A binder for this site had to cover a surface of mixed chemistry, where short helices, strand edges and loops set nonpolar patches among acidic and basic side chains. The difficulty was to bury the former without leaving the latter short of water or a partner. The target was an ATP-dependent RNA helicase from Gammaproteobacteria, possibly a single domain of it, and the binder was a nanobody. All structures and outcomes here were predicted by computation, and none was checked by experiment.

Target sequence: MRPARQPLLPLAAEMATLCIDGGKKAKMRPGDILGALTGDIGLDGADIGKINVHPMHVYVAVRQAVAQKACKQLQNGKIKGKSCRVRLLK

Starting nanobody: QLQLVESGGGLVQAGGSLRLSCTASGSTSDAGWFRQGPGKEREFVAYISSSGGSTYYADSVKGRFTISRDNAKNTLYLQMNSLKSEDTAVYYCAARDLGFFGYWVWGKGTRVTVSS

Predicted complex (target, then binder):
Amino acid sequence: MRPARQPLLPLAAEMATLCIDGGKKAKMRPGDILGALTGDIGLDGADIGKINVHPMHVYVAVRQAVAQKACKQLQNGKIKGKSCRVRLLK
Amino acid sequence: QLQLVESGGGLVQAGGSLRLSCTASGSTSDAGWFRQGPGKEREFVAYISSSGGSTYYADSVKGRFTISRDNAKNTLYLQMNSLKSEDTAVYYCAARDLGFFGYWVWGKGTRVTVSS
């Protein structure tokens, strides 16, 4: 894995947040989210930041450059075999 | 940049045990193990929080595998017991750089072969 460190600035300045409906009540685990993003959707691990799993939602940081693609592909895909509503925040 | 090196893979007979290690070049937050069997997609195995207080396992390994970490040594472990032929895979550790905005980094993998 070779992260593109083109800008010396922190990745946080170029991150967006996805909100995925489901959370703990849907038995979503951080690994399920990371696996979906890096497997089916094909994001690099360097595109993905913190994954916060709440009772009804999951928030996951992604690089701004891939945020719209990730959101659309998650909406059209499945996590734990179920379609999920996904929104891009900010 | 954060680097992860896995070790401990090898050939083991079904029913046996193996312990994998993943040494990080610096401090990490969330971490986990994934695996990829021949001709298969990479799948989630186990996850551990930064402090080690929360763990999660794939259903296929619950009760047999245990993830743990030693933050003083920047090392992540996977204890694998009661191994089955279906556990044959390349095992990858993954970890996030320490900090709110750290991103995920993968190791190069260590091969585990379970013979029956």

Numbering runs sequentially along each chain and follows no antibody scheme. In the starting model, the binder's Phe44, Tyr47, Tyr56 and Tyr57 gathered around the target's Arg29, Pro30 and Gly31. Binder Phe34 and Trp106 rested on target Leu34 and Thr38, respectively, while binder Trp104, in the third hypervariable loop, lay along the target's Gly45 to Gly49. Each step changed the reference, meaning the best nanobody so far, and was compared with it.

Step 1 combined Ser29→Gly/Phe101→Leu/Tyr103→Leu. Ser29 had no lasting contact with the target, Phe101 lay against target Ala12, and Tyr103 against target Ala46. The variant was superior by the score and became the reference. Leu103 reached target Met15 and Ile48 as well as Ala46, Leu101 only grazed target Leu11 and Arg63, and Gly29 stayed clear. Binder Trp104 and Trp106 added packing on target Gly49 and Leu34. Better nonpolar contact at 103 was a plausible cause, but the three changes could not be separated.

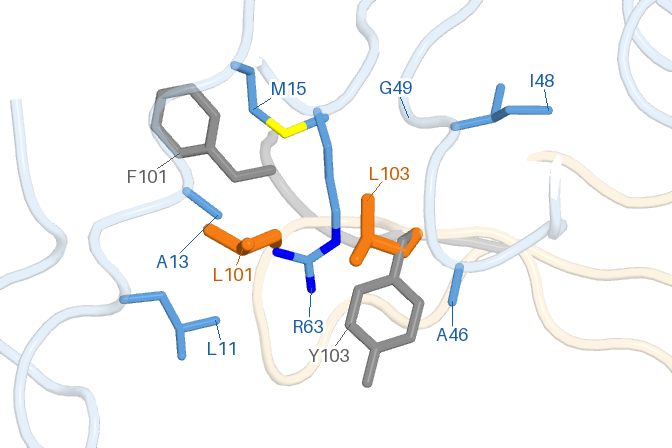
Tyr103→Leu and Phe101→Leu near target Leu11, Met15, Ala46 and Ile48, with old side chains in gray, new ones in orange and target residues in blue. In every panel, a dashed line is a polar contact in that particular model; a bond that most other predictions lack is treated as absent in the text.

Step 2 introduced Tyr56→Glu/Arg96→Glu. Tyr56 had leaned on target Arg29 and Pro30, and Arg96 on target Gly49 and the similarly charged Lys50. By the score, the pair was far inferior. No reliable binding pose emerged, so no new contacts could be read. Putting acids near basic target residues was evidently not enough, and the blame could not be divided between them.

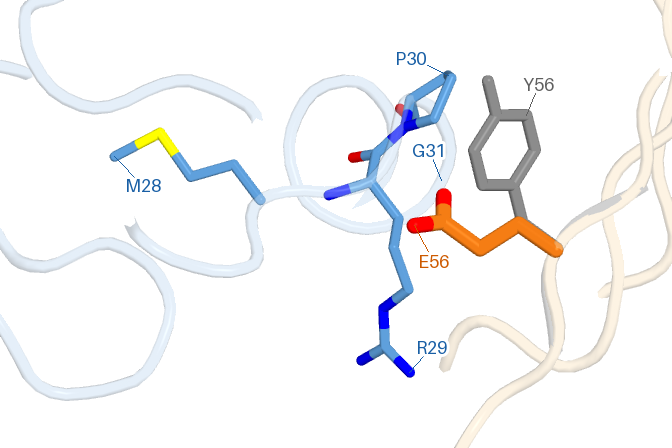
Tyr56→Glu beside target Arg29, Pro30 and Gly31, with the variant laid onto the reference pose.

In step 3, Tyr47→His replaced a ring that covered target Pro30 and Gly31. This proved inferior by the score, and tyrosine stayed. Histidine only brushed the same two residues. Proline and glycine offer a shallow surface that suits a broad aromatic face, and the smaller, more polar imidazole probably covered it less well.

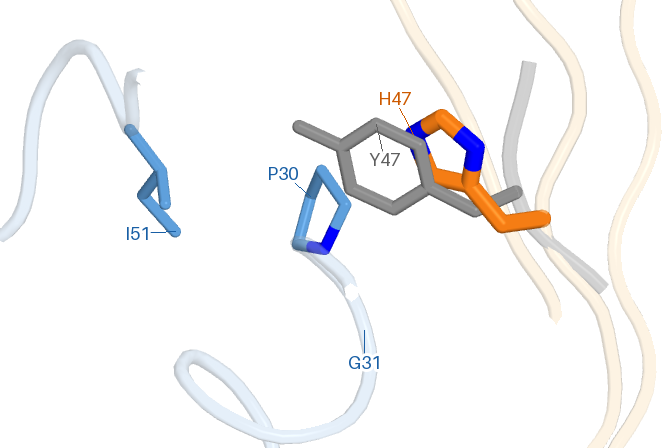
Tyr47→His next to target Pro30, Gly31 and Ile51.

Step 4 made Arg96→Leu, at the arginine lying against target Gly49 and Lys50. The result was superior by the score and was carried forward. Leucine hardly touched either residue, so the gain more likely came from removing a positive charge beside the lysine than from local packing. Elsewhere, binder Tyr56 gained packing and a hydrogen bond to the backbone at target Gly31, binder Glu41 met target Gly39, and binder Leu103 let go of target Ala46.

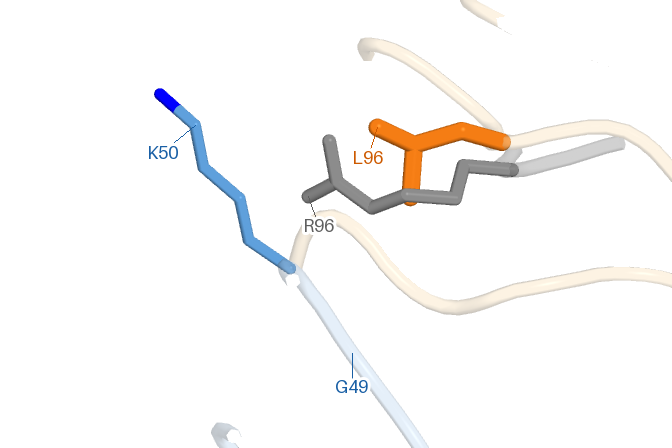
Arg96→Leu opposite target Gly49 and Lys50.

Step 5 paired Phe100→Pro/Leu103→Phe. Phe100 had no steady partner on the target, whereas Leu103 sat on target Met15 and Ile48. Superior by the score, this variant became the new reference. Phe103 kept Met15 and exchanged Ile48 for target Asp47 and Arg63, a reasonable setting for a flat ring, which can lie against both methionine and arginine. Pro100 made no steady contact but may have stiffened the loop, so either change could have contributed.

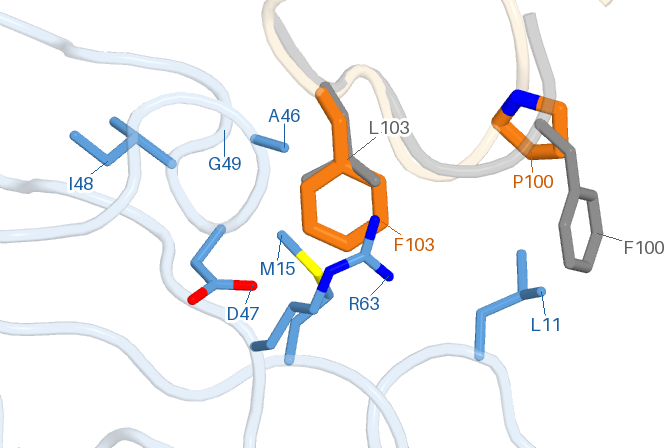
Leu103→Phe and Phe100→Pro, shown with target Met15, Asp47 and Arg63.

Step 6 tried Tyr56→Ile/Leu101→Phe. In the reference, Tyr56 lay against target Arg29 and hydrogen-bonded to the Gly31 backbone, while Leu101 skimmed target Glu14 and Met15. The combination was inferior by the score and was dropped. Ile56 touched target Arg29 and Pro30 without the hydrogen bond, and Phe101 settled on target Leu11, Glu14 and Met15. The loss at 56 may have outweighed any benefit from fuller packing at 101.

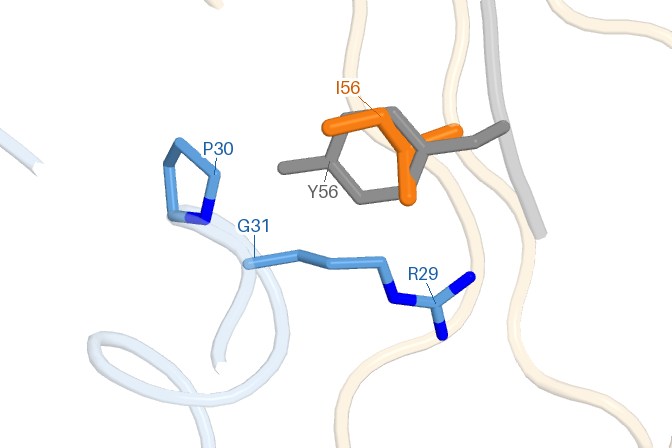
Tyr56→Ile beside target Arg29, Pro30 and Gly31.

In step 7, Phe103→Glu put an acid where the ring had met target Met15, Asp47 and Arg63. The variant came out far inferior by the score. Glu103 formed a salt bridge with Arg63 and touched target Ala46, but it left Met15. Among other shifts, binder Phe34 lost target Gly35, and binder Glu41 lost target Gly39 and Asp40. The ion pair apparently could not repay the loss of the ring and the cost of taking water from a carboxylate.

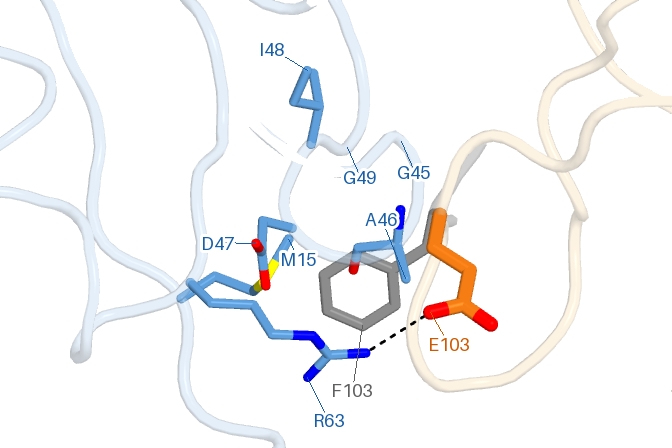
Phe103→Glu among target Met15, Ala46, Asp47 and Arg63.

Step 8 brought together Leu96→Trp/Leu101→Gly/Trp104→Ile. The leucines had made only glancing contacts, Leu96 with target Gly49 and Lys50 and Leu101 with target Glu14 and Met15. Trp104 had pressed against target Leu34, Ile48 and Gly49, pairing its backbone with that of Ile48 and hydrogen-bonding to the Gly49 backbone. This set was far inferior by the score and gave no dependable pose. Loss of the indole was the obvious suspect, although bulk at 96 or flexibility at 101 could also have mattered.

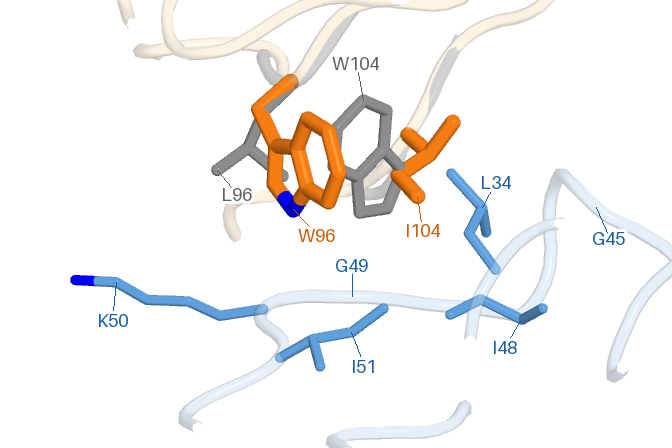
Trp104→Ile and Leu96→Trp overlaid on the reference pose, near target Leu34, Ile48, Gly49 and Lys50.

Step 9 was the single change Tyr56→Leu, removing the phenol that engaged target Arg29 and the Gly31 backbone. Leucine was far inferior by the score, and the nanobody could not be placed with confidence. An aliphatic side chain has neither a flat face for arginine nor a hydroxyl, which probably accounted for the direction. The contacts did not explain why it fared worse than the variant carrying isoleucine.

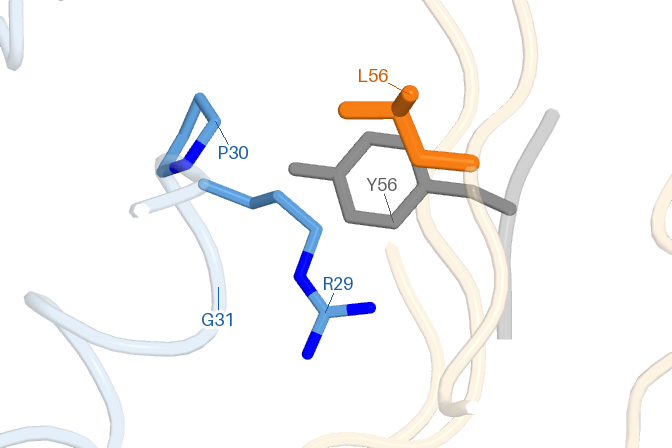
Tyr56→Leu with target Arg29, Pro30 and Gly31.

Step 10 made Tyr56→Trp/Pro100→Met, exchanging the same partner of target Arg29 and Gly31 along with a proline that had no steady contact. The outcome was inferior by the score. Trp56 covered target Arg29 and Pro30 but lacked the bond to Gly31, and Met100 found no partner. Binder Asp59 gained a salt bridge to target Arg29, while binder Phe34 and Glu41 lost packing. Aromatic character alone seemed insufficient at 56, though removing the proline may have cost something too.

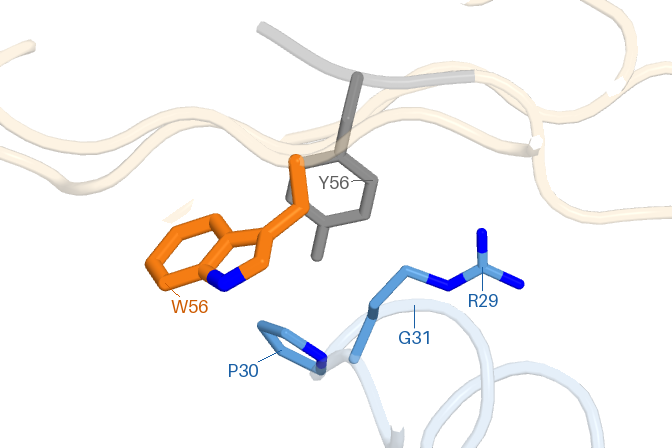
Tyr56→Trp against target Arg29, Pro30 and Gly31.

In step 11, Phe103→Arg placed a base at the ring's site among target Met15, Asp47 and Arg63. By the score it was far inferior to the reference. Arg103 still reached Met15 and Arg63 and added a hydrogen bond to the target's Ala46 backbone. However, it brought its positive charge close to Arg63, and repulsion together with the lost ring probably outweighed that bond.

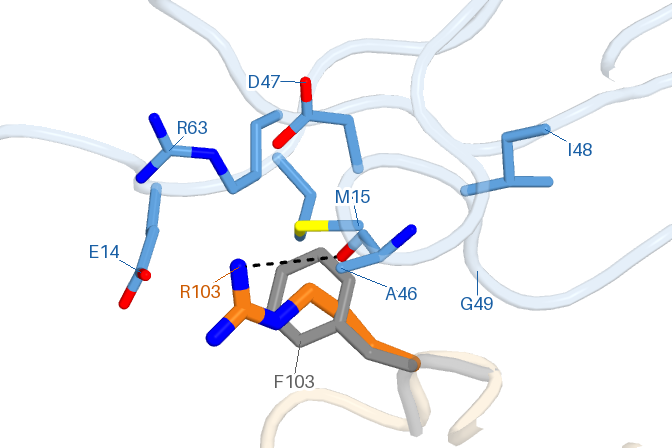
Phe103→Arg near target Met15, Ala46, Asp47 and Arg63.

Step 12 combined Leu96→Gln/Phe103→Thr/Trp104→Phe. Leu96 had grazed target Gly49 and Lys50, Phe103 had occupied the patch around target Met15, and Trp104 had spanned target Leu34, Ile48 and Gly49. The trio was far inferior by the score. Gln96 remained marginal, and Thr103 moved to target Ala46 and Ile48. Phe104 contacted target Leu34, Gly45, Ile48 and Ile51 and made additional backbone pairings, but the hydrogen bond to target Gly49 vanished, as did that from binder Tyr56 to target Gly31. New salt bridges, from binder Asp30 and Asp59 to target Lys50 and Arg29, apparently could not offset the combined losses.

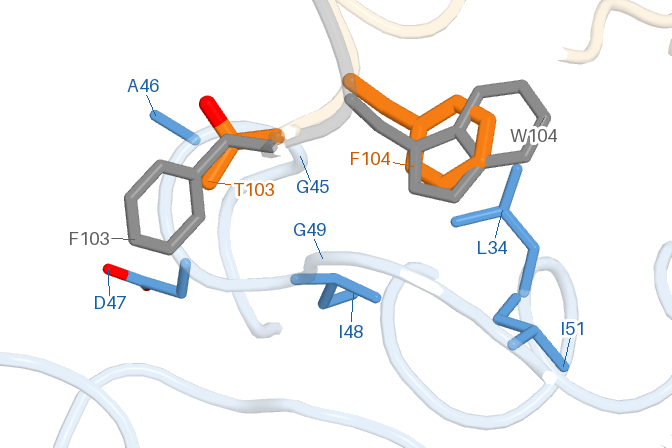
Trp104→Phe and Phe103→Thr along target Leu34, Ala46, Ile48 and Gly49.

Step 13 took Tyr56→Glu on its own, again at the ring that met target Arg29 and Gly31. It was inferior by the score. Glu56 stayed against Arg29, but no salt bridge appeared and the hydrogen bond to Gly31 was gone. Opposite charge thus seemed a poor substitute for what tyrosine supplied.

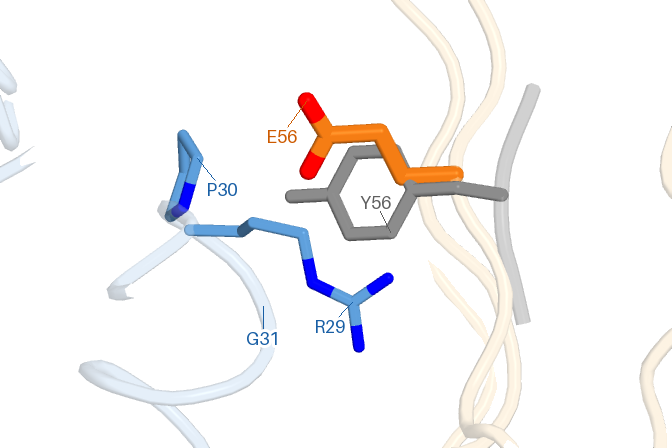
Tyr56→Glu next to target Arg29, Pro30 and Gly31.

Step 14, Phe103→Gln, offered a neutral amide in place of the ring on target Met15, Asp47 and Arg63. The amide was far inferior by the score. Gln103 touched only target Ala46, and binder Phe34 and Glu41 lost packing as contacts grew around target Arg29 and Pro30. Since glutamine is uncharged, the common problem at 103 was more likely the missing nonpolar surface than charge alone.

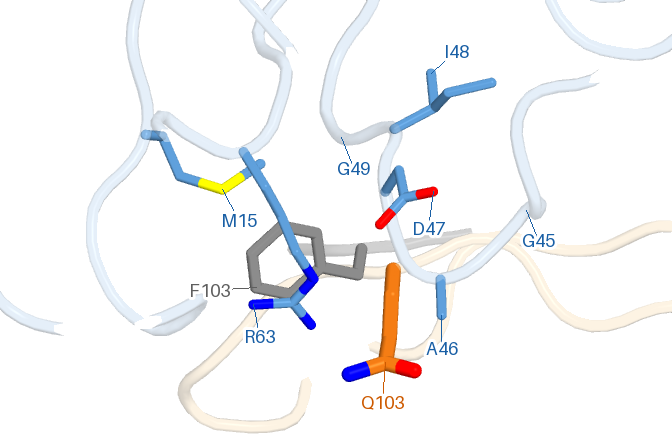
Phe103→Gln among target Met15, Ala46, Asp47 and Arg63.

Step 15 introduced Phe103→Asp/Trp104→Met, replacing the adjacent rings that covered the target's Met15 patch and its Leu34, Ile48 and Gly49. The variant was far inferior by the score, with no trustworthy pose. Aspartate is short and charged, and methionine cannot donate the indole's hydrogen bond, so both changes may have hurt.

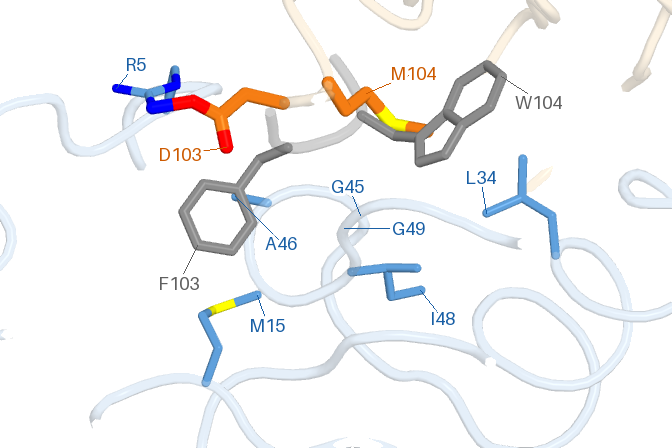
Trp104→Met and Phe103→Asp with target Met15, Leu34, Ile48 and Gly49.

Step 16 made Tyr56→Trp/Leu101→Tyr/Gly102→Asn. Tyr56 had held target Arg29 and Gly31, Leu101 had brushed target Glu14 and Met15, and Gly102 had just reached target Gly49 and Lys50. Together the changes were inferior by the score. Tyr101 lay on target Ala12 and Ala13 and hydrogen-bonded to the Leu11 backbone, while Asn102 stayed peripheral. Trp56 again covered target Arg29 and Pro30 without bonding to Gly31, a possible cause shared with step 10, though isolated in neither.

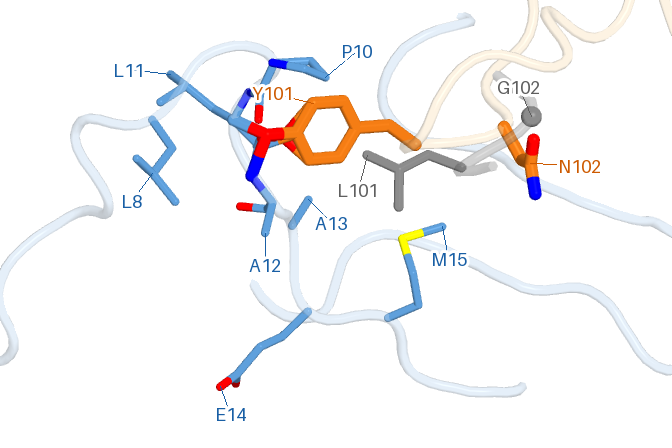
Leu101→Tyr and Gly102→Asn near target Leu11, Ala12, Ala13 and Met15.

Step 17 tried Pro100→Gly/Phe103→Pro/Trp104→Thr. Pro100 had no steady contact, whereas the two rings had engaged target residues including Met15, Arg63, Leu34 and Ile48. The result was far inferior by the score, and no convincing complex was predicted. Removing both rings while altering the loop's backbone preferences probably left little to seat it.

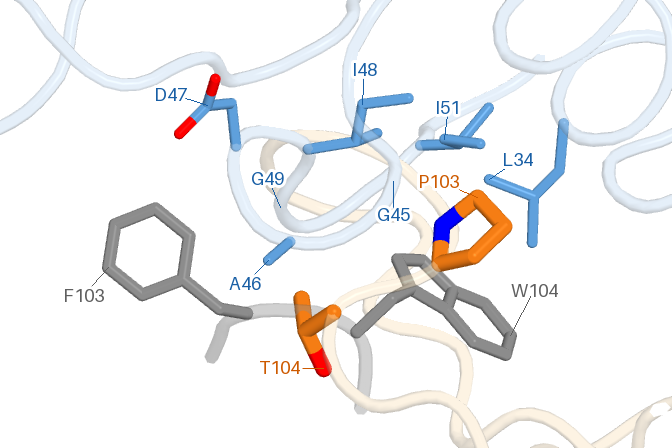
Trp104→Thr and Phe103→Pro superimposed on the reference pose, beside target Leu34, Asp47, Ile48 and Gly49.

In step 18, Phe103→Asn substituted a short amide for the ring on target Met15, Asp47 and Arg63. It was far inferior by the score, leaving the reference unchanged. Like glutamine, Asn103 reached only target Ala46 and came with the same shifts elsewhere, consistent with a need for nonpolar bulk here.

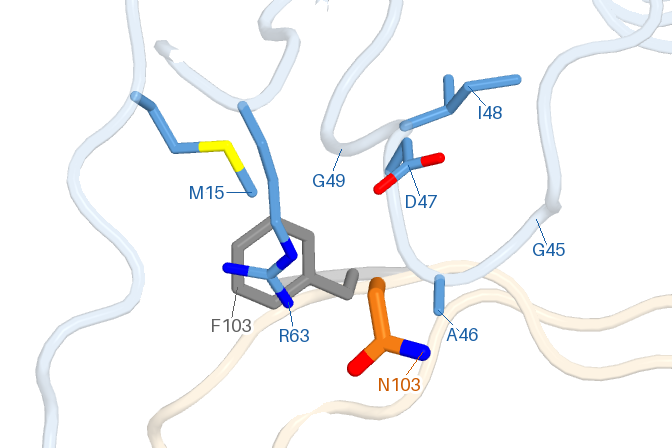
Phe103→Asn near target Met15, Ala46, Asp47 and Arg63.

The best design in the series was therefore that of step 5, far superior to the start by the score and with a confidently predicted interface. Relative to the start, it carried Ser29→Gly/Arg96→Leu/Phe100→Pro/Phe101→Leu/Tyr103→Phe.

Final nanobody: QLQLVESGGGLVQAGGSLRLSCTASGSTGDAGWFRQGPGKEREFVAYISSSGGSTYYADSVKGRFTISRDNAKNTLYLQMNSLKSEDTAVYYCAALDLGPLGFWVWGKGTRVTVSS

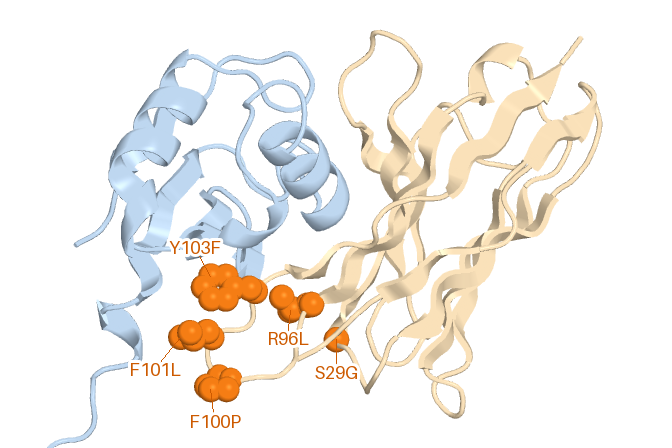
The whole final complex, with the target in pale blue, the binder in pale orange and the side chains that differ from the start as orange spheres.

The predictions favored a binder with aromatic side chains in two areas. In one, binder Phe103 lay among target Met15, Asp47 and Arg63, and binder Trp104 covered target Leu34 and Ile48 while hydrogen-bonding to the backbone of Ile48 and Gly49. Every variant lacking that tryptophan was far inferior, although each also carried other changes. In the other, binder Tyr47 covered target Pro30 and Gly31, and binder Tyr56 offered a ring to target Arg29 and a hydrogen bond to the Gly31 backbone. Binder Phe34, Phe44, Tyr57 and Trp106 supported the interface but were never varied.

At binder position 96, leucine was preferred to arginine beside target Lys50. Binder Gly29, Pro100 and Leu101 made little or no contact, and their separate worth remained unknown. For predicted binding, the things to avoid were charged or amide side chains at 103, histidine at 47, loss of the tyrosine at 56 or the indole at 104, and giving up a well-seated ring for the prospect of a salt bridge.